Mutating a nanobody against a Flavobacteriaceae ankyrin repeat protein

The target is an ankyrin repeat domain-containing protein from Flavobacteriaceae: MDRRKFVEKSILFSCSVAVLSSCKATNSLTAEFVKNPLDIEITREFVYYAHSDLTMVKQLFNKFPHIINSTVDWGDGDFESALGAASHVGNEGIANYLIEQGARSDIFTMAMLGLTDNVINYLEKFPDTINCIGPHGYTLLHHSEIGVKSQDLSNYLINKGLKDKFIKTFKK

The starting nanobody, numbered sequentially along its chain, is: QVQLQESGGGLVQAGGSLRLSCAVSGITVSDSHMYWYRQAPGKQRELVAIILYNGITFYADSAKGRFTISRDNTKNTVYLQMDNLKPEDTAVYYCNALSRSDDYWGQGTQVTVSS

Predicted complex (target, then binder):
């Protein structure tokens, strides 16, 4: 098979698919969509409600089960998933519900839920991750002090030099 | 020296409105995450509203649609507008600030909603 012809055919197919899409996508690298992206307003609502409203989280998930890993850019790269929203406010109930429905977890959620050994083992392998920034600038230290509140984890993070609970993501 | 001073609490009839203020000195409210919490007698302190440093707001389920958090950066003050008050809203309301590594609390203001 001629690799040059395969590449040209793939590009042309992607552009055609994008043009036929109901979302009226431009002829860009995203022209590879087979189906429309989820409605941004529904995904934003799901992330918003994941901070504090389990009833609305359940209602939206039951109606739109594919929103489970919805992630919002609140601006300037401040990305937040529904599970991340529940995590930085310490809402164990919503966090556990989302995990049970198959939400992708991360180290911030583990810190909030008091999974101390998991977080420590991860940081022992990837030490620079201790400085990672969560949604809205919340750090691992913040997450360790809300929700379950694992003192062992908070002490570990402090002993490794993490003192900030929040850092502005767009300003240094 | 950082200080948060709440005001605007008091006694109000059900269905009424109150506006709480949190005057902040020693830190800049637009550089902080700002919160309102409340604590009713015999209950744990609960989050009411958040205004993030970038201005985005979030509300607890119990407050949504009735309460509005806002700020005035020129007065370095955070507000909680409380409308359609219910007896269940009776609590001490606390202003809270997270400024980088430090967590600051006001002394609280009593809100009492009579039926």
């Amino acid at each position: 098979m001629d690799r040059r012809k395969f590449v040209e055919k793939s590009i042309l197919f992607s552009c055609s698919v994008a043009v036929l899409s109901s979302c009226k996508a431009t002829n860009s690298l995203t022209a590879e969509f087979v189906k429309n992206p989820l409605d941004i307003e529904i995904t934003r609502e799901f992330v918003y409600y994941a901070h504090s409203d389990l009833t609305m989280v359940k209602q939206l998930f039951n109606k739109f089960p594919h929103i489970i890993n919805s992630t919002v850019d609140w601006g300037d790269g401040d990305f937040e998933s529904a599970l991340g929203a529940a995590s930085h406010v310490g809402n164990e109930g919503i966090a556990n519900y989302l995990i049970e429905q198959g939400a992708r977890s991360d180290i911030f959620t583990m810190a909030m839920l008091g999974l101390t050994d998991n977080v420590i083992n991860y940081l022992e392998k990837f030490p620079d991750t201790i400085n990672c920034i969560g949604p809205h600038g919340y750090t691992l230290l913040h997450h360790s002090e809300i929700g379950v509140k694992s003192q062992d984890l908070s002490n570990y993070l402090i002993n490794k030099g993490l003192k900030d609970k929040f850092i502005k993501t767009f300003k240094k | 020296q950082v200080q948060l001073q709440e005001s605007g609490g008091g006694l109000v009839q059900a269905g009424g409105s109150l506006r709480l203020s949190c005057a902040v000195s020693g830190i800049t409210v637009s550089d902080s995450h700002m919160y309102w919490y409340r604590q009713a007698p015999g209950k744990q302190r609960e989050l009411v509203a958040i205004i993030l440093y970038n201005g985005i707001t979030f509300y607890a389920d119990s407050a949504k649609g009735r309460f509005t958090i806002s700020r005035d950066n020129t007065k370095n003050t955070v507000y909680l507008q409380m409308d359609n008050l219910k007896p269940e809203d009776t609590a001490v309301y606390y202003c809270n600030a997270l400024s980088r590594s430090d967590d600051y609390w006001g002394q609280g203001t009593q809100v009492t909603v009579s039926s």

All structures and effects described here are a model's predictions, plausible but unverified by experiment.

Step 1. Does Y53H/Y59F help or harm the starting nanobody, our first template? Prediction: it harms binding. In CDR2, Y53 lies against target F166, K168 and F170 and hydrogen-bonds to T169. Histidine keeps only F166 and K168, while F59 preserves its backbone hydrogen bonds to target Y48 and S52. The shorter reach at binder position 53 is the likelier cause.

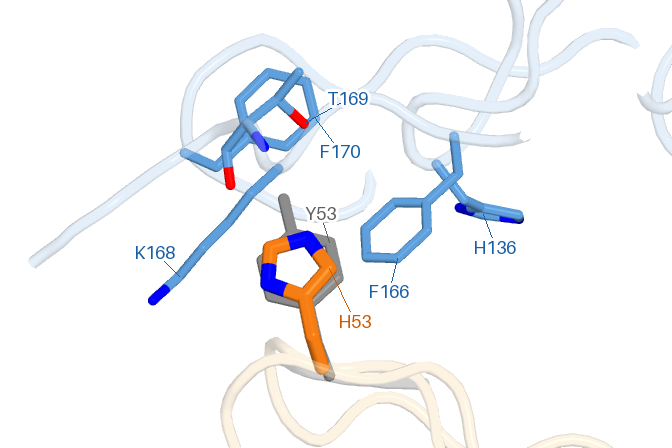
Y53H beside target F166, K168, T169 and F170, with the old side chain gray, the new one orange and target residues blue. These views use one predicted model apiece and draw its polar contacts as dashes; some don't hold up in repeat predictions, and the text doesn't count them.

Step 2. What effect should we expect from H33R/F58Y/D103W? Prediction: greatly diminished binding, with no reliable placement on the target. In the template, CDR1's H33 hydrogen-bonds to the backbone of target H136 and nestles against Y138 and F166. F58 meets target Y48, H51, W74 and H136, while D103 only grazes K165. A long, charged arginine may fit the aromatic pocket poorly, but we cannot separate the three mutations.

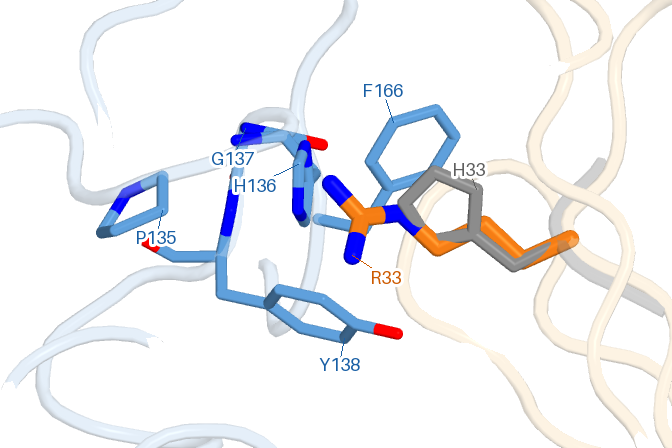
H33R near target H136, Y138 and F166, overlaid on the template's pose.

Step 3. How would you rate S30G/Y53V/L98F? Prediction: very harmful, most likely, and the model cannot settle on a complex. S30 scarcely reaches target K168, so it has little contact to lose. Valine, however, removes Y53's ring and hydroxyl, and phenylalanine may crowd the space that CDR3's L98 fills against target Y138, K165 and F166.

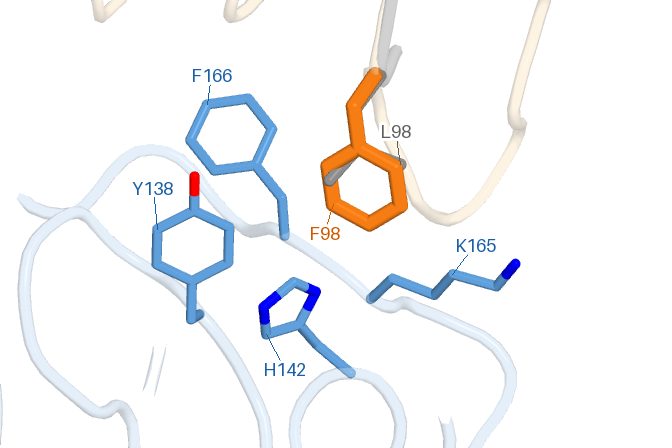
L98F near target Y138, K165 and F166, overlaid on the template's pose.

Step 4. Does Y53I/F58D bind better or worse than the template? Prediction: far worse, with no dependable binding mode. Both CDR2 aromatics go at once. Isoleucine is hydrophobic but cannot copy Y53's hydrogen bond, and aspartate would put a charge where F58 meets the rings of target Y48, H51, W74 and H136. Either could be costly.

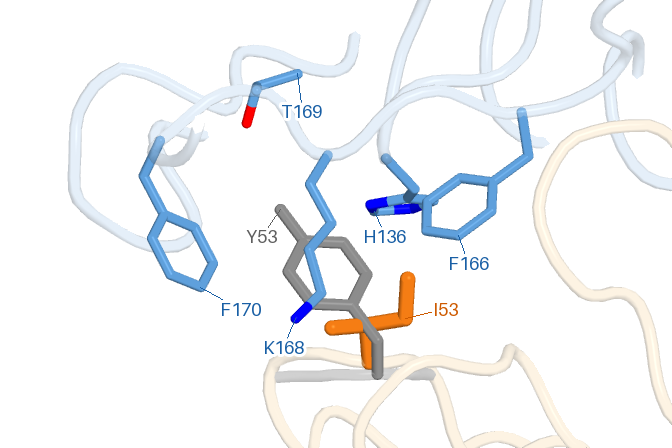
Y53I near target F166, K168, T169 and F170, overlaid on the template's pose.

Step 5. Should we worry about L52F/R100E/D103E? Prediction: no, it should enhance binding. L52 touches only target H136, whereas F52 also reaches H88 and Y138, plausibly filling that aromatic patch better. In CDR3, E100 gives up arginine's salt bridge to target D164, keeps the backbone hydrogen bonds to K165 and F166, and rests against F166 and K168. E103, like D103, only brushes target K165. Elsewhere, binder Y53 gains target K172 and N54 bonds to D78, while binder Y59 loses its bond to target S52 and L98 leaves Y138. All three mutations enter the template.

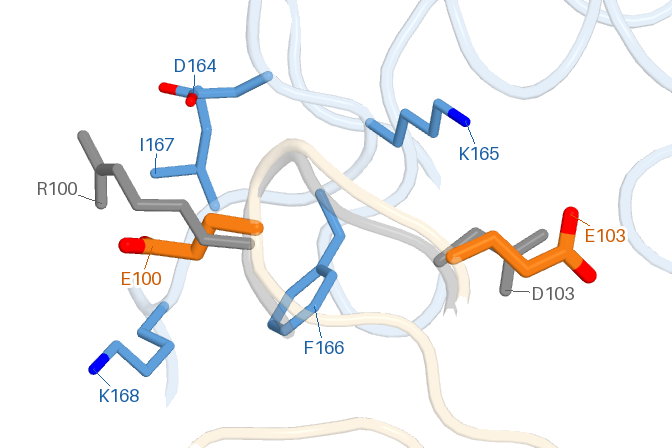
R100E and D103E beside target D164, K165, F166 and K168.

Step 6. Does Y53T/I56R make a better or a worse binder? Prediction: a much worse one, for which no convincing complex emerges. The template's Y53 now lies against target F166, K168, F170 and K172 and bonds to the backbone of T169 and F170, a span probably beyond threonine. Arginine also replaces I56's compact hydrophobic contact with target W74.

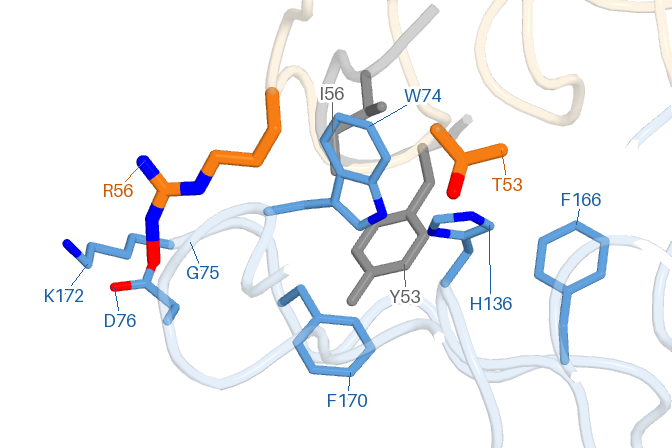
Y53T and I56R near target W74, F166, F170 and K172.

Step 7. Put plainly, does S30D/Y59H help or harm? Prediction: it helps binding. S30 already makes a backbone hydrogen bond to target K172, and aspartate keeps it while adding a salt bridge to that lysine. H59 retains the backbone bond to target Y48. The new charge pair is the likelier explanation, though it is not tested alone. Both mutations join the template.

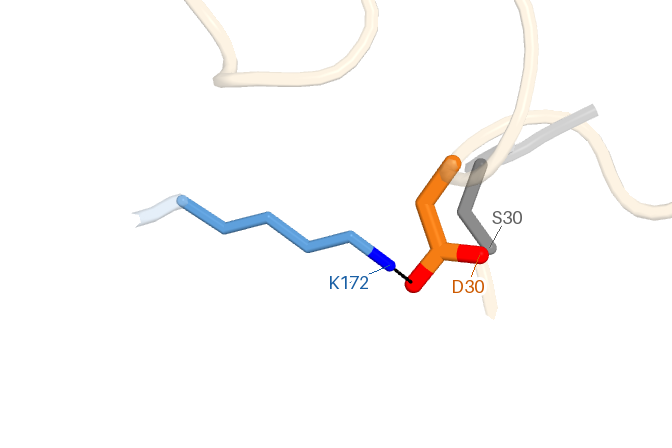
S30D beside target K172.

Step 8. In short, what should Y53V/S101R do? Prediction: sharply diminish binding. Valine retains only target F166 from Y53's broad footprint, and binder D30 and D31 lose their salt bridges to K172. S101 makes little contact, whereas R101 lies against target K163 and forms a salt bridge with D164. That gain apparently cannot offset the loosened hold on the target's C-terminal tail.

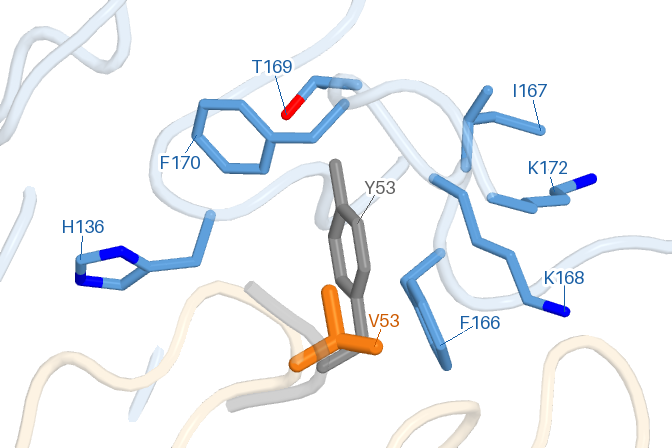
Y53V beside target F166, K168, T169, F170 and K172.

Step 9. What rating does N54D/I56L/S99E deserve? Prediction: beneficial to binding, most likely. D54 trades a hydrogen bond with target D78 for an uncomfortable like-charge approach, but gains contact with K172. L56 keeps target W74 and loses H136, and E99, like serine, hardly meets F166. Binder E100 also ends up near the like-charged target D164. These contacts do not readily explain the gain, though extra negative charge may suit the lysine-rich tail. The template takes all three mutations.

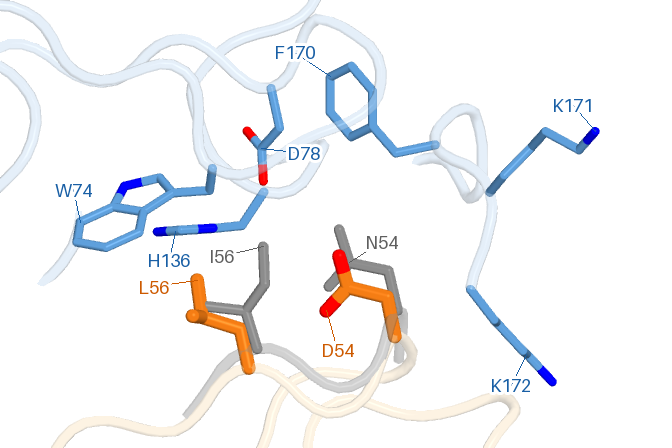
N54D and I56L near target W74, D78, H136 and K172.

Step 10. Is Y35Q/Y53H/E103T better or worse than the template? Prediction: it binds far worse. Glutamine loses the hydrogen bond from CDR1's Y35 to target Y138. H53 keeps target F166 and K168 but loses K172 and the bonds to the T169 and F170 backbone. Threonine removes the salt bridge that E103 now makes with target K165. Each loss may contribute.

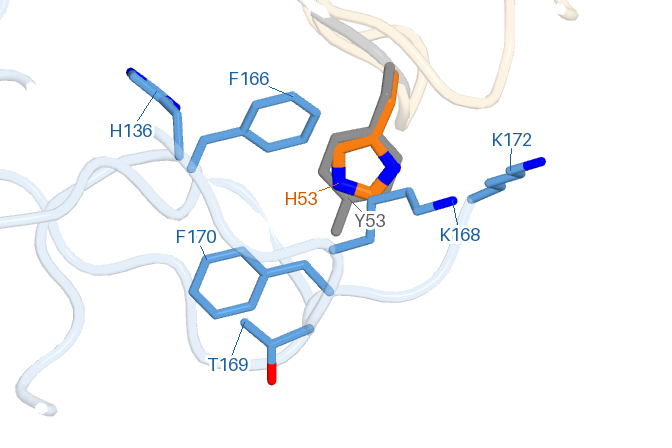
Y53H beside target F166, K168, T169, F170 and K172.

Step 11. Is D30N/S32G/D54N cause for concern? Prediction: yes, binding worsens greatly. N30 loses both links to target K172 and bonds through its backbone to K168 instead. N54 regains target D78 but leaves K172, as does binder Y53. G32, like serine, only skims target F166. Since asparagine is close to aspartate in shape, the lost charge probably matters.

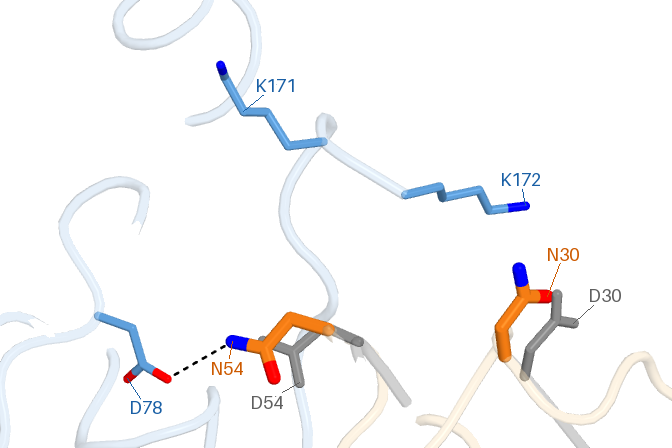
D54N and D30N near target D78, K171 and K172.

Step 12. Does D30S/F52A/E100G give us a better or a worse binder? Prediction: a far worse one. S30 no longer holds target K172, and A52 abandons H88, H136 and Y138. G100 keeps the backbone bonds to target K165 and F166 but loses glutamate's packing against F166 and K168. Binder F58 picks up target W74 and H136, apparently too little compensation.

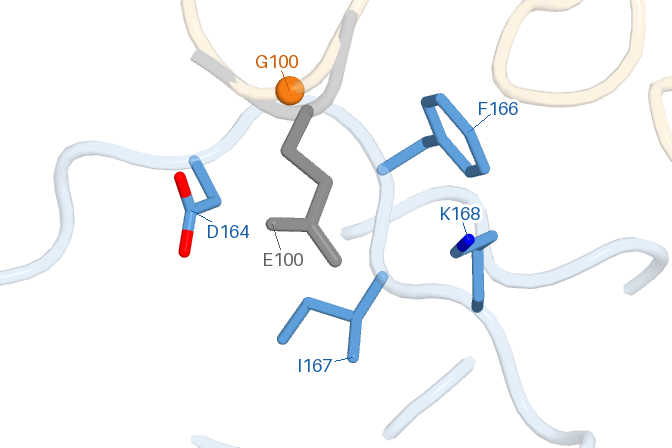
E100G beside target D164, F166, I167 and K168.

Step 13. Will D30R/Y35L/E103K help or harm? Prediction: it harms binding severely, leaving the docking uncertain. D30 and E103 pair with target K172 and K165 in the template, so reversing their charges probably turns attraction into repulsion. Leucine also lacks the hydroxyl that Y35 offers target Y138.

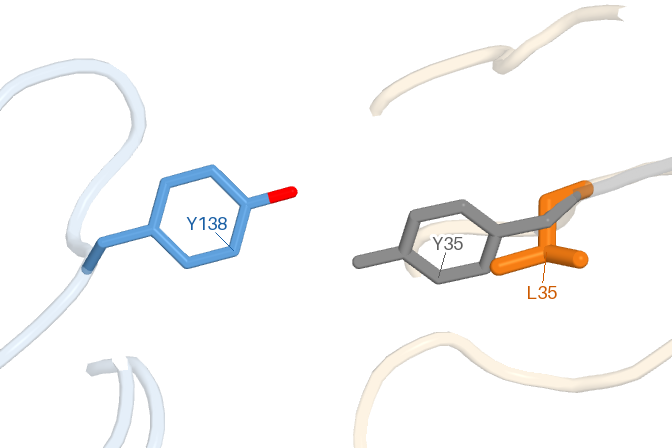
Y35L near target Y138, overlaid on the template's pose.

Step 14. What do you expect from S32A/Y35R? Prediction: greatly diminished binding. A32 remains marginal to target F166, just as serine is. R35 barely reaches target Y138, so the hydrogen bond goes, and binder F52 slips off H88. This points to Y35, although a structural role for S32 remains possible.

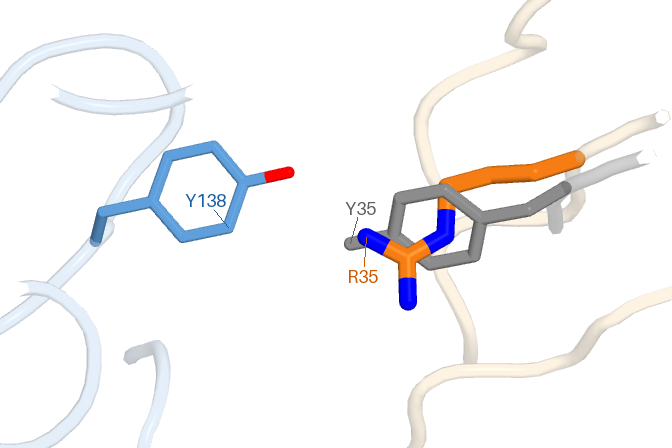
Y35R beside target Y138.

Step 15. How should we rate S32D/Y35N/F52P? Prediction: very harmful to binding, most likely. D32 only brushes target F166 and K168, N35 fails to bond to Y138, and P52 keeps H136 but loses H88 and Y138. Binder H59 also shifts its backbone bond from target Y48 to S52. Removing both rings that engage target Y138 from these positions probably accounts for much of the damage.

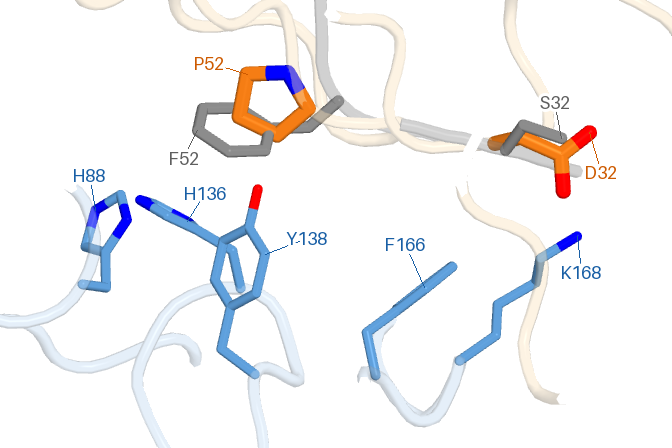
F52P and S32D near target H88, H136, Y138, F166 and K168.

The best design is the template from step 9, carrying S30D/L52F/N54D/I56L/Y59H/S99E/R100E/D103E. It has a confidently modelled interface and is predicted to bind far better than the starting nanobody: QVQLQESGGGLVQAGGSLRLSCAVSGITVDDSHMYWYRQAPGKQRELVAIIFYDGLTFHADSAKGRFTISRDNTKNTVYLQMDNLKPEDTAVYYCNALEESDEYWGQGTQVTVSS

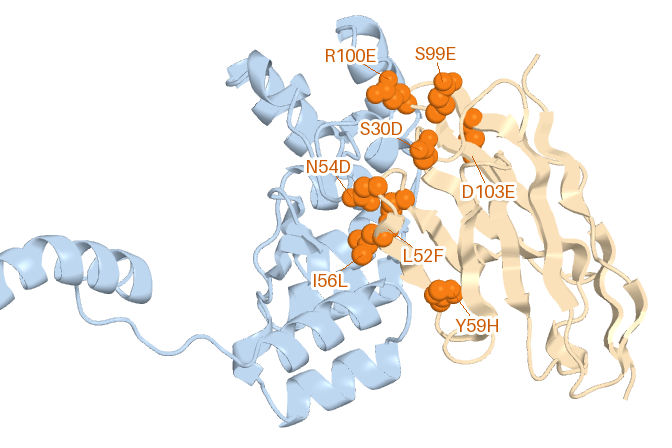
The final complex, with the target pale blue, the binder pale orange and side chains that differ from the start as orange spheres.

So what does this target want? Every step combines mutations, so the preferences of single positions are inferences. Along the target's lysine-rich tail, the predictions favor acidic partners: binder D30 and D31 for K172, D31 for K168, and E103 for K165. Binder D54 also meets K172, and its proximity to target D78 seems tolerable. Binder Y53 spans this tail, while L98 packs beside it and position 100 holds it through backbone hydrogen bonds.

Around target H88, H136 and Y138, the predictions favor rings: binder F52 for packing, and H33 and Y35 for hydrogen bonds. Binder L56 supplies a hydrophobic contact for target W74, F58 an aromatic one for Y48 and H51, and framework K64 a hydrogen bond to Y49. Binder position 59 bonds through its backbone and seems less demanding.

The predictions argue against replacing binder Y35 or Y53, shrinking F52, and neutralizing or reversing the acidic residues that face the target's lysines.